Reading an antibody interface, one substitution at a time

The surface this antibody Fv covers is a largely hydrophobic patch with polar edges. It belongs to a helix-turn-helix type 11 domain-containing protein from Ruminococcus, and the sequence here may be just one domain of that protein.

Target: MFNIVDFLPVGEENAITMTELAIILNCSKREARALIYEARCKGAVICSSPDSAKGGYFLPKNNDEVRRFIMFAEHRINSTKEATRSAKKFLKKGGFS

Starting design: VH: QVQLVQSGAEVKKPGSSVKVSCKASGGSIINYPISWVRQAPGQGLEWMGWINLLAEATNYAQKFQGRVIITADESSNTAYMELNSLKSEDTAVYYCAKRNQQNPGGKLKDLVFALDIWGQGTMVTVSS VL: DIVLTQTPLSLPVSLGDQASISCRSSQSILNPFGLTQLHWYLQKPGQSPKLLIYKATMRASGVPDRFSGSGSGTDFTLKISRVEAEDLGVYFCSQAVHFFTTTFGAGTKLELK

The two are predicted to dock like this:
Amino acid sequence: MFNIVDFLPVGEENAITMTELAIILNCSKREARALIYEARCKGAVICSSPDSAKGGYFLPKNNDEVRRFIMFAEHRINSTKEATRSAKKFLKKGGFS
Amino acid sequence: QVQLVQSGAEVKKPGSSVKVSCKASGGSIINYPISWVRQAPGQGLEWMGWINLLAEATNYAQKFQGRVIITADESSNTAYMELNSLKSEDTAVYYCAKRNQQNPGGKLKDLVFALDIWGQGTMVTVSS
Amino acid sequence: DIVLTQTPLSLPVSLGDQASISCRSSQSILNPFGLTQLHWYLQKPGQSPKLLIYKATMRASGVPDRFSGSGSGTDFTLKISRVEAEDLGVYFCSQAVHFFTTTFGAGTKLELK
């Protein structure tokens, strides 16, 4: 049983992609993704930087990295929330008849 | 015990292509990356690239990028290396080798990224 | 772009001699996880390479204890305490510091005087 935190580098400059993590663990990308998800659900602070020049996963080395991760993640949440506004409004108006 | 058995020697003309096979036994190639390494006569070892079926990834040495294609077929338990646009300096013995299998539940410090089992080699001669 | 420089390129010996082979990296091969993936292979005449030492110091299965590896950072050494005829061949160091690529040194030929 892997503790995925033991396989993540420290610092955004050292971030590894899902594919790289799968190679390191010798598992599928689906399995690697599940391990990241489960660790986050159990309270691990695992940052990701999908918009950086080096996308991937890492353990934060300082608070600035944590804040940047939160900022990117919240921006994605807000964008998704905005995308659903018209659909919610449609249902409130009675939807299909 | 894993064994890697390669296809036989080939003689090719410049400008042509070669495809060398590497058949595994004693375990499935989905479980370990396969690397290709060549050795020109009297020369050292030169890593060409690898394939990892589980991770659905390949990686090639920059020198061979655009000329080498590494593939694998899980159903036949065989990896392949194709080298295109052959030149006389491509005359070499071509080896396949497997990377160490990582144990499930291991720790980062226990990882070994060495080539622990090698095929017998395939001589490819490029001459006119 | 890590270059491994082996010295000497040729090492003539008599049986029973102590032998020492150097592998120097152009930059530290301590990967982002703090691991050293520096390996040694022996290629005997007419044979495929075989893994001899992994992670700088660990002997592969079946390797006699007369072989030892040492070093860290950029400088690594393989020693043979008493050379036997079966030890003759070409020794290669190799690195996989970034997991995804491998490079080899040029090789050191251990041969009889």

At the outset, the VH and VL loops gather around a target helix bearing Glu20, Ala22, Ile23 and Ile24. They also reach target Asn26 and Cys27 just beyond it, and Phe7, Leu8, Pro9 and Asn14 nearer the N-terminus. Numbering is sequential along each chain, and binder residues are marked VH or VL.

All structures and binding effects here are computed, not measured in a laboratory. Each round compares one substitution with the current lead, initially the starting design.

1. Is VH A55D a gain, a loss or neutral for binding? Prediction: Loss. In CDR-H2, VH Ala55 rests against target Ala22 and Ile23. Aspartate brings extra bulk and a charge to this nonpolar contact, which may explain the setback, though the variant cannot be placed reliably on the target.

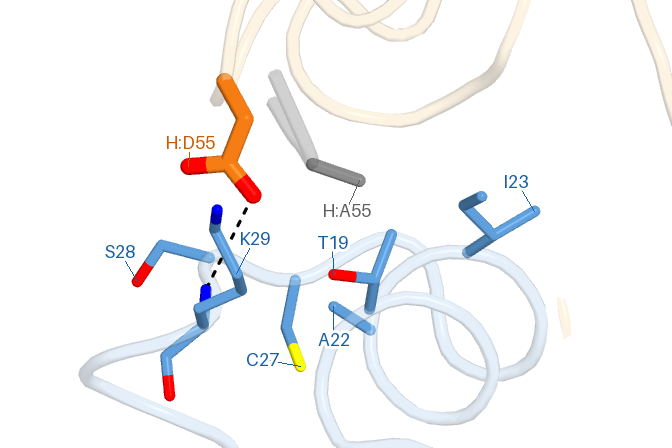
VH A55D near target Ala22 and Ile23, with the old side chain gray, the new one orange and target residues blue. Each close-up shows one of several predicted models, with close polar atoms joined by dashes; the text counts only contacts that most of the models share.

2. Is VL F99L favourable or unfavourable for binding? Prediction: Neither; it looks neutral. VL Phe99, in CDR-L3, lies against target Ile24. Leucine is also hydrophobic and could plausibly do the same job, but its modelled position is too uncertain to tell. The current lead stays.

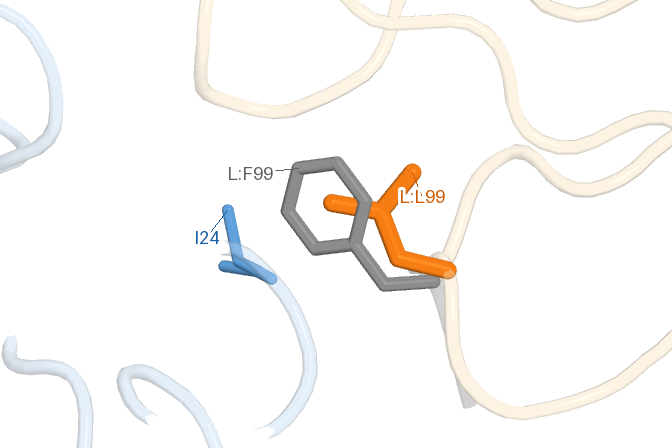
VL F99L beside target Ile24.

3. Does the VL F33L variant bind more tightly than the current lead? Prediction: No, just as tightly. In CDR-L1, VL Phe33 spans target Phe7, Leu8, Pro9 and Ile24. The smaller leucine keeps only Leu8 and Pro9, and VH Ala55 slips off target Ile23. The ring's full reach seems dispensable, but with nothing gained, phenylalanine stays.

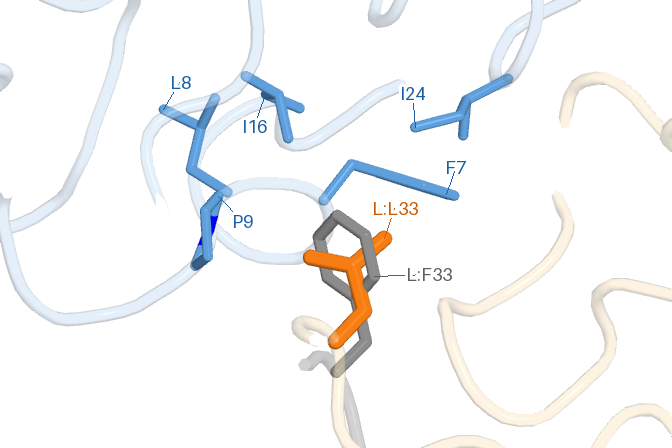
VL F33L with target Phe7, Leu8, Pro9 and Ile24.

4. Is the VH L54G variant a stronger binder? Prediction: No, it binds about as well. VH Leu54, in CDR-H2, leans on target Asn26 and Cys27, whereas glycine forms a backbone-to-backbone hydrogen bond with target Ser28. The VH Ile30 backbone also bonds to target Asn26, and VH Asn52 to both Asn26 and the Ile23 backbone. These bonds may offset the lost packing. Leucine is kept.

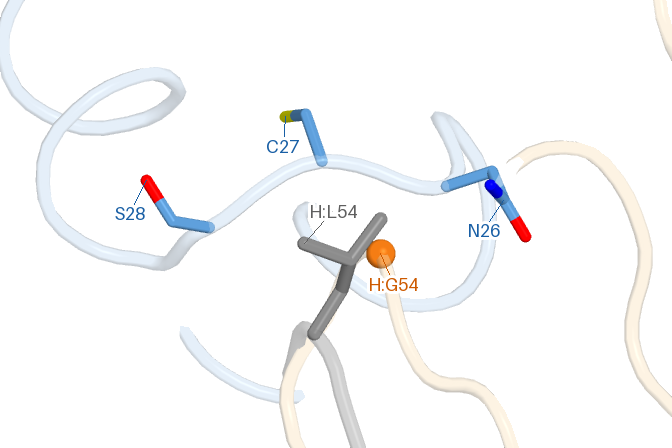
VH L54G by target Asn26, Cys27 and Ser28.

5. Is the VH R99K variant going to bind worse? Prediction: No, about equally. VH Arg99, in CDR-H3, hydrogen-bonds to the backbone of target Ile23. Lysine keeps the positive charge but makes no lasting contact, so that bond appears to matter little here. The current lead is unchanged.

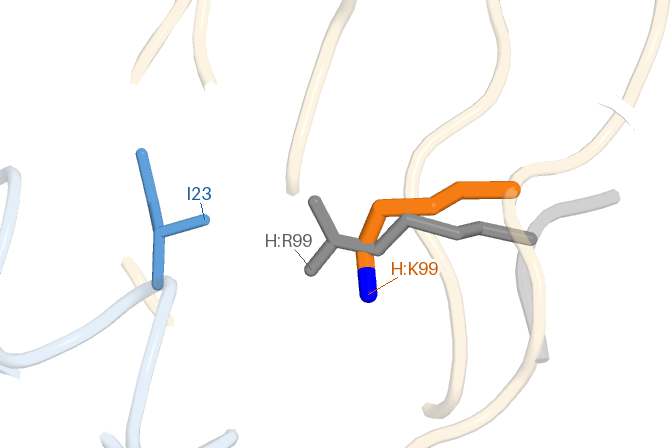
VH R99K near target Ile23.

6. Is binding impaired by VH P104R? Prediction: No, it's preserved. At this CDR-H3 position, proline and arginine alike only graze target Met1 and Phe2. Even a drastic change in chemistry can pass unnoticed when a side chain is so loosely engaged. Proline remains.

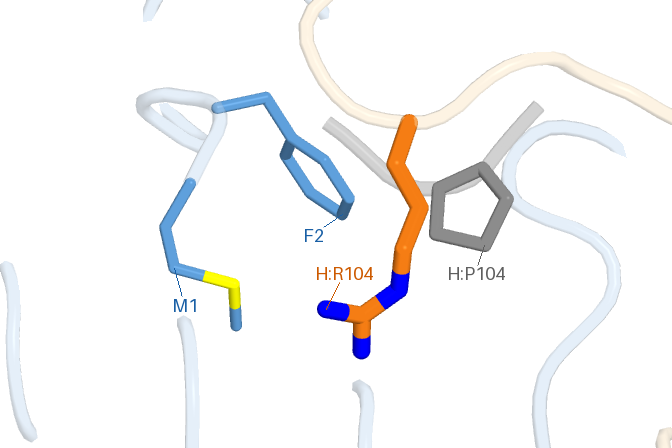
VH P104R near target Met1 and Phe2.

7. Does VH P33L count as a gain, a loss or neutral? Prediction: Gain. In CDR-H1, VH Pro33 just brushes target Asn26, and leucine just brushes target Ile23, while VH Ala55 loses its contact with Ile23. These contacts do not explain the improvement. Replacing proline frees a backbone NH and relaxes the chain, which might let the loop settle better. This variant becomes the current lead.

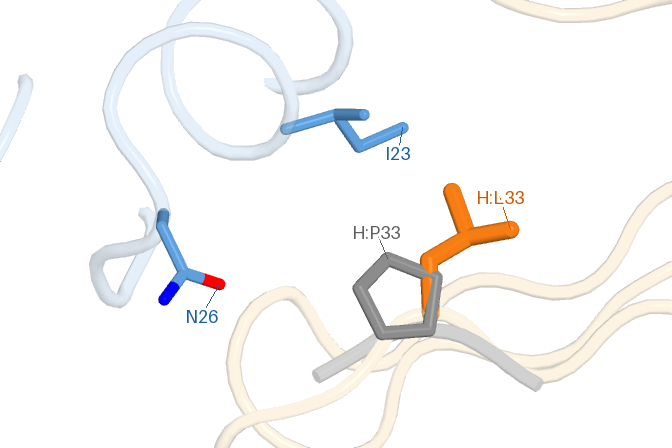
VH P33L with target Ile23 and Asn26.

8. Is VH G106R favourable or unfavourable? Prediction: Neither; it looks neutral. VH Gly106, in CDR-H3, has only a glancing contact with target Phe7, and arginine does no more. The added charge seems to find no partner, and it is not carried forward.

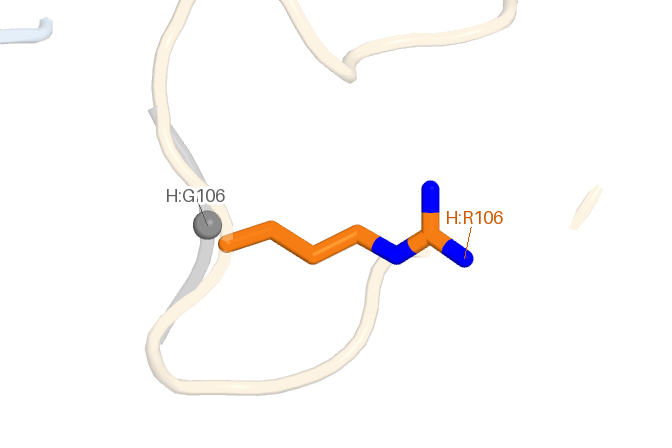
VH G106R, with no target residue close enough to be drawn.

9. Does the VH A55Y variant bind more tightly than the current lead? Prediction: No, far less tightly. VH Ala55 now sits against target Ala22, and with tyrosine there the model finds no dependable arrangement of the complex. A large ring probably cannot fit where a methyl group does.

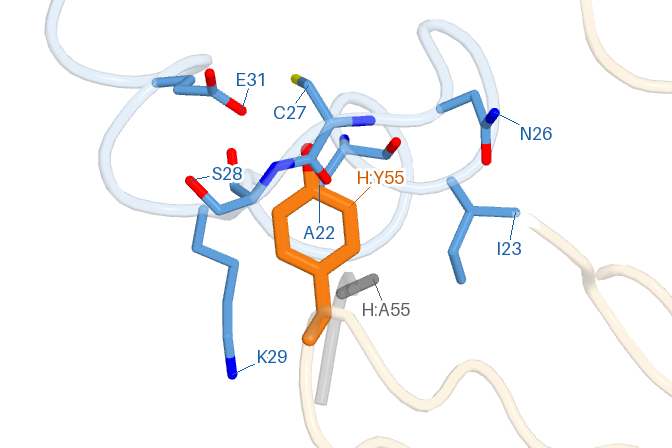
VH A55Y laid onto the earlier design's pose, near target Ala22, Ile23 and Cys27.

10. Is the VH L54Y variant a stronger binder? Prediction: No, it's a weaker binder. VH Leu54 touches target Cys27, while tyrosine spreads over Asn26, Cys27 and Ser28. Wider contact need not mean a better fit. Since glycine was tolerated, this position may need little bulk and accommodate a ring awkwardly.

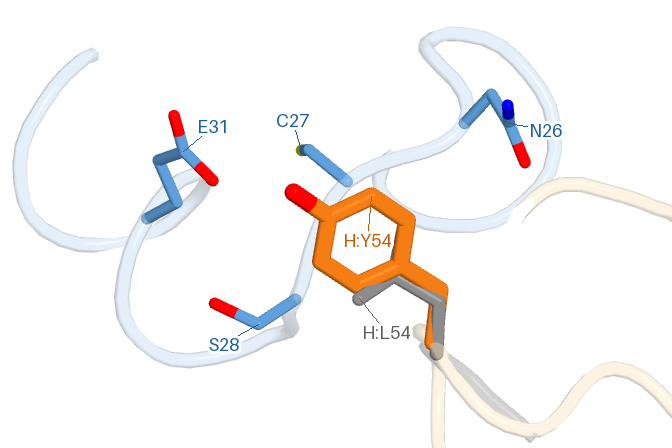
VH L54Y against target Asn26, Cys27 and Ser28.

11. Is the VH K107S variant going to bind worse? Prediction: No, about equally. In this design VH Lys107, in CDR-H3, only skims target Phe7, as does serine. The lysine has no evident charged partner on the target, so removing it seems to cost little. It stays in the current lead.

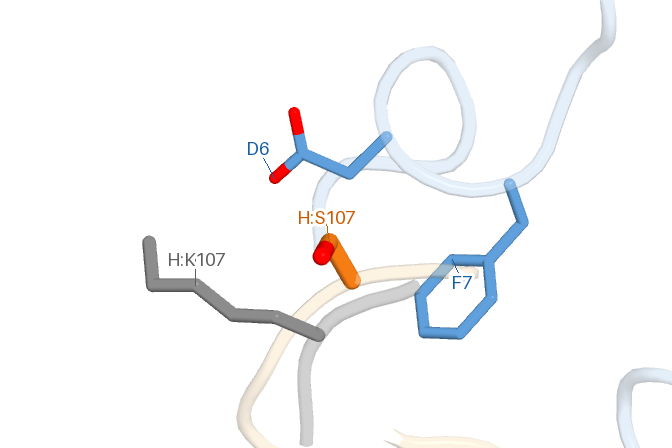
VH K107S near target Asp6 and Phe7.

12. Is binding impaired by VH A55M? Prediction: Yes, severely impaired. Replacing the alanine that meets target Ala22 again leaves the complex without a trustworthy model. Methionine is flexible and nonpolar, so together with aspartate and tyrosine it points to size as the likely problem.

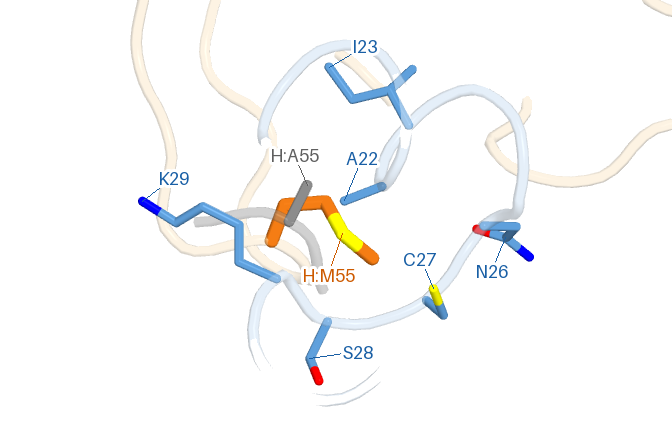
VH A55M near target Ala22, Ile23 and Cys27.

13. Is VL F99V a gain, a loss or neutral? Prediction: Neutral. Where VL Phe99 contacts target Ile24, valine contacts both Ile23 and Ile24. As with leucine, an aliphatic side chain appears able to stand in for the ring without improving on it. Phenylalanine is retained.

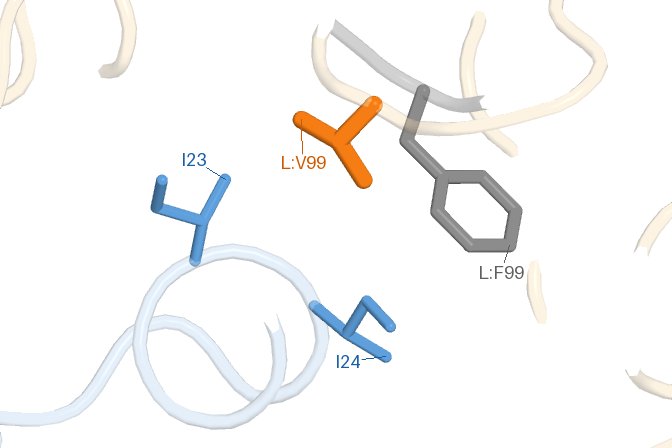
VL F99V beside target Ile23 and Ile24.

14. Is VH L111I favourable or unfavourable? Prediction: Neither; it looks neutral. VH Leu111, in CDR-H3, nestles against target Phe7. Isoleucine keeps that contact and also reaches target Ile24. The isomers share size and hydrophobicity, which probably makes them interchangeable here. Leucine stays.

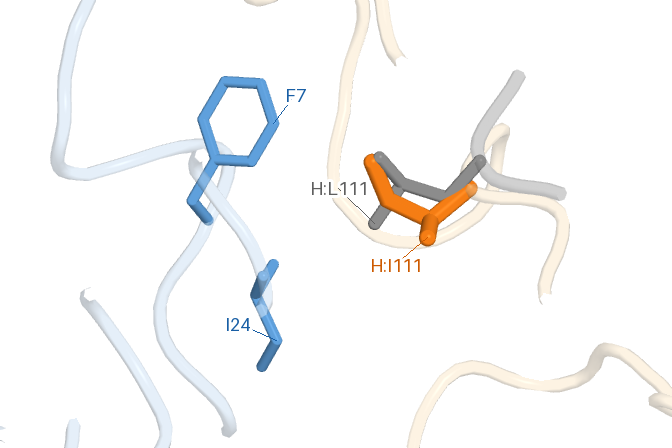
VH L111I with target Phe7 and Ile24.

15. Does the VL P32K variant bind more tightly than the current lead? Prediction: Yes, more tightly. VL Pro32, in CDR-L1, rests on target Asn14. Lysine keeps that contact and adds a hydrogen bond to the Asn14 backbone. A long side chain ending in a donor likely suits this target loop, whose backbone offers an acceptor that proline cannot use. The substitution joins VH P33L in the current lead.

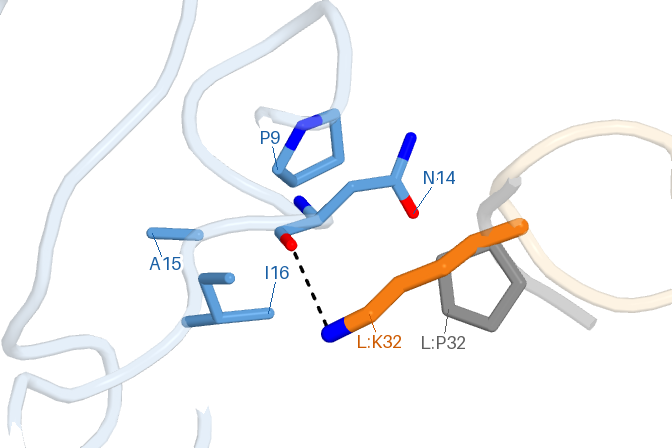
VL P32K by target Asn14 and Ala15.

16. Is the VH L108R variant a stronger binder? Prediction: Yes, stronger. VH Leu108, in CDR-H3, lies on target Phe7. Arginine instead lies along target Leu8 and hydrogen-bonds to the backbones of Val5 and Leu8, while its own backbone bonds to that of Asp6. Its guanidinium group can bridge backbone carbonyls, which may anchor the loop. Elsewhere, VH Asn52 gains bonds to target Asn26 and the Ile23 backbone, and VH Ala55 regains Ile23. The current lead takes on this substitution too.

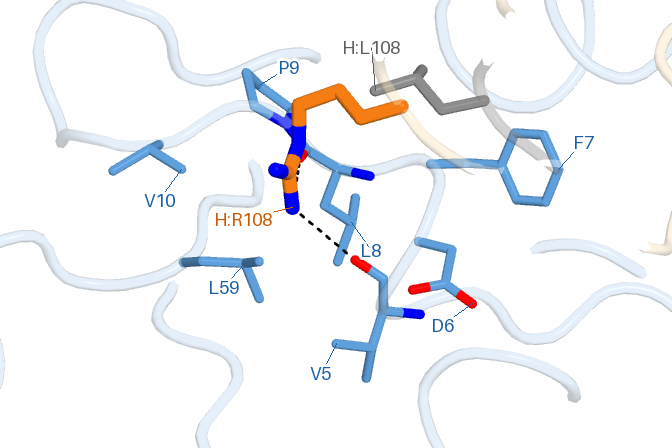
VH L108R with target Val5, Asp6, Phe7 and Leu8.

17. Is VH A55D, made in this newer lead, going to bind worse? Prediction: Yes, worse. Aspartate leaves alanine's place on target Ala22 and Ile23 for Ser28 and Lys29, bonding to the Lys29 backbone. VH Leu54 picks up target Ser28, and VL Lys32 forms a salt bridge with target Glu20. However, VH Asn52 loses its bonds to target Ile23 and Asn26, and VH Ala57 loses Ile23. The larger residue seems to dislodge CDR-H2 from the helix, at a cost the new contacts do not repay.

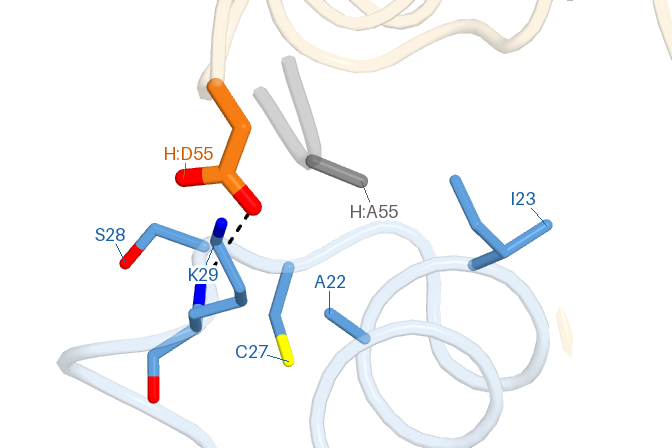
VH A55D with target Ala22, Ile23, Ser28 and Lys29.

18. Is binding impaired by VH K107T? Prediction: Yes, impaired. VH Lys107 now lies against target Asp6 and forms a salt bridge with it, whereas threonine hardly reaches Asp6 or Phe7. VH Leu111 gains target Ile24, but VH Gln102 loses it, and the bonds from VH Arg108 to target Val5 and from VH Asn52 to target Ile23 disappear. Serine was harmless before the salt bridge existed, so the lysine's value probably depends on its neighbours, though threonine's branched shape could also matter.

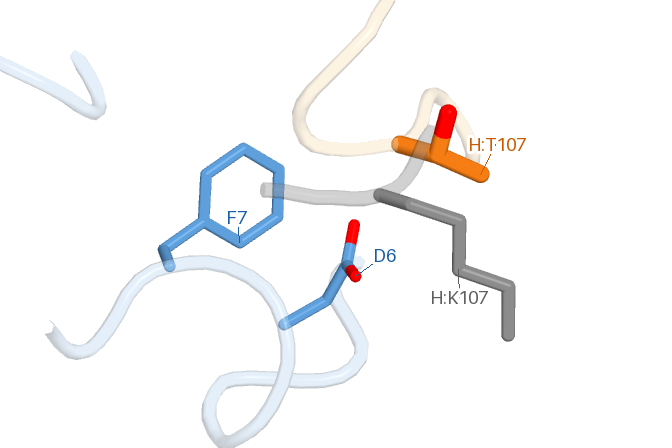
VH K107T near target Asp6 and Phe7.

The best design overall combines VH P33L + VH L108R + VL P32K. It is predicted to bind far better than the starting design, with moderate confidence in the modelled interface.

Final design: VH: QVQLVQSGAEVKKPGSSVKVSCKASGGSIINYLISWVRQAPGQGLEWMGWINLLAEATNYAQKFQGRVIITADESSNTAYMELNSLKSEDTAVYYCAKRNQQNPGGKRKDLVFALDIWGQGTMVTVSS VL: DIVLTQTPLSLPVSLGDQASISCRSSQSILNKFGLTQLHWYLQKPGQSPKLLIYKATMRASGVPDRFSGSGSGTDFTLKISRVEAEDLGVYFCSQAVHFFTTTFGAGTKLELK

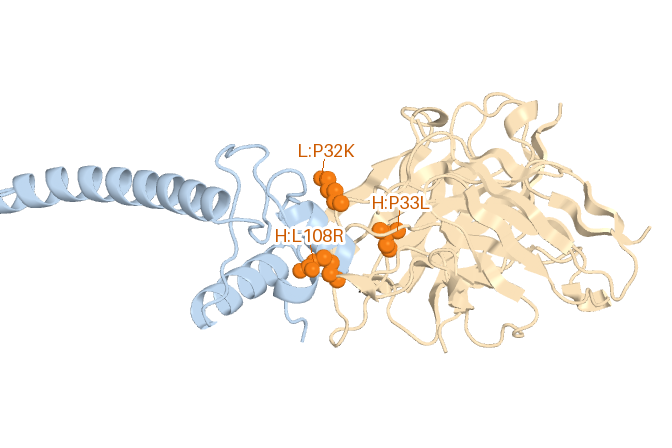
The whole final complex, with the target pale blue, the binder pale orange and the side chains that differ from the start as orange spheres.

What does this target want from a binder? The predictions favor hydrophobic cover for its nonpolar centre. VH Trp50, VH Ala57 and VL Phe100 meet target Ile23; VH Phe113, VL Phe33 and VL Phe99 meet Ile24; and VH Leu111 meets Phe7. Aliphatic replacements are tolerated at VL 33, VL 99 and VH 111, while the others are untested.

Around that centre, the predictions favor long, positively charged side chains with specific partners. VH Arg108 engages the target backbone at Val5, Asp6 and Leu8, VH Lys107 pairs with Asp6, and VL Lys32 lies on Asn14, bonding in the final model to the Ala15 backbone. Leucine is preferred to proline at VH 33, where the final backbone joins VH Asn52 in bonding to target Asn26.

The predictions argue against enlarging VH Ala55, placing tyrosine at VH 54, or swapping VH Lys107 for threonine once its salt bridge has formed. Positive charge without a partner, as at VH 104 and VH 106, brings no predicted benefit.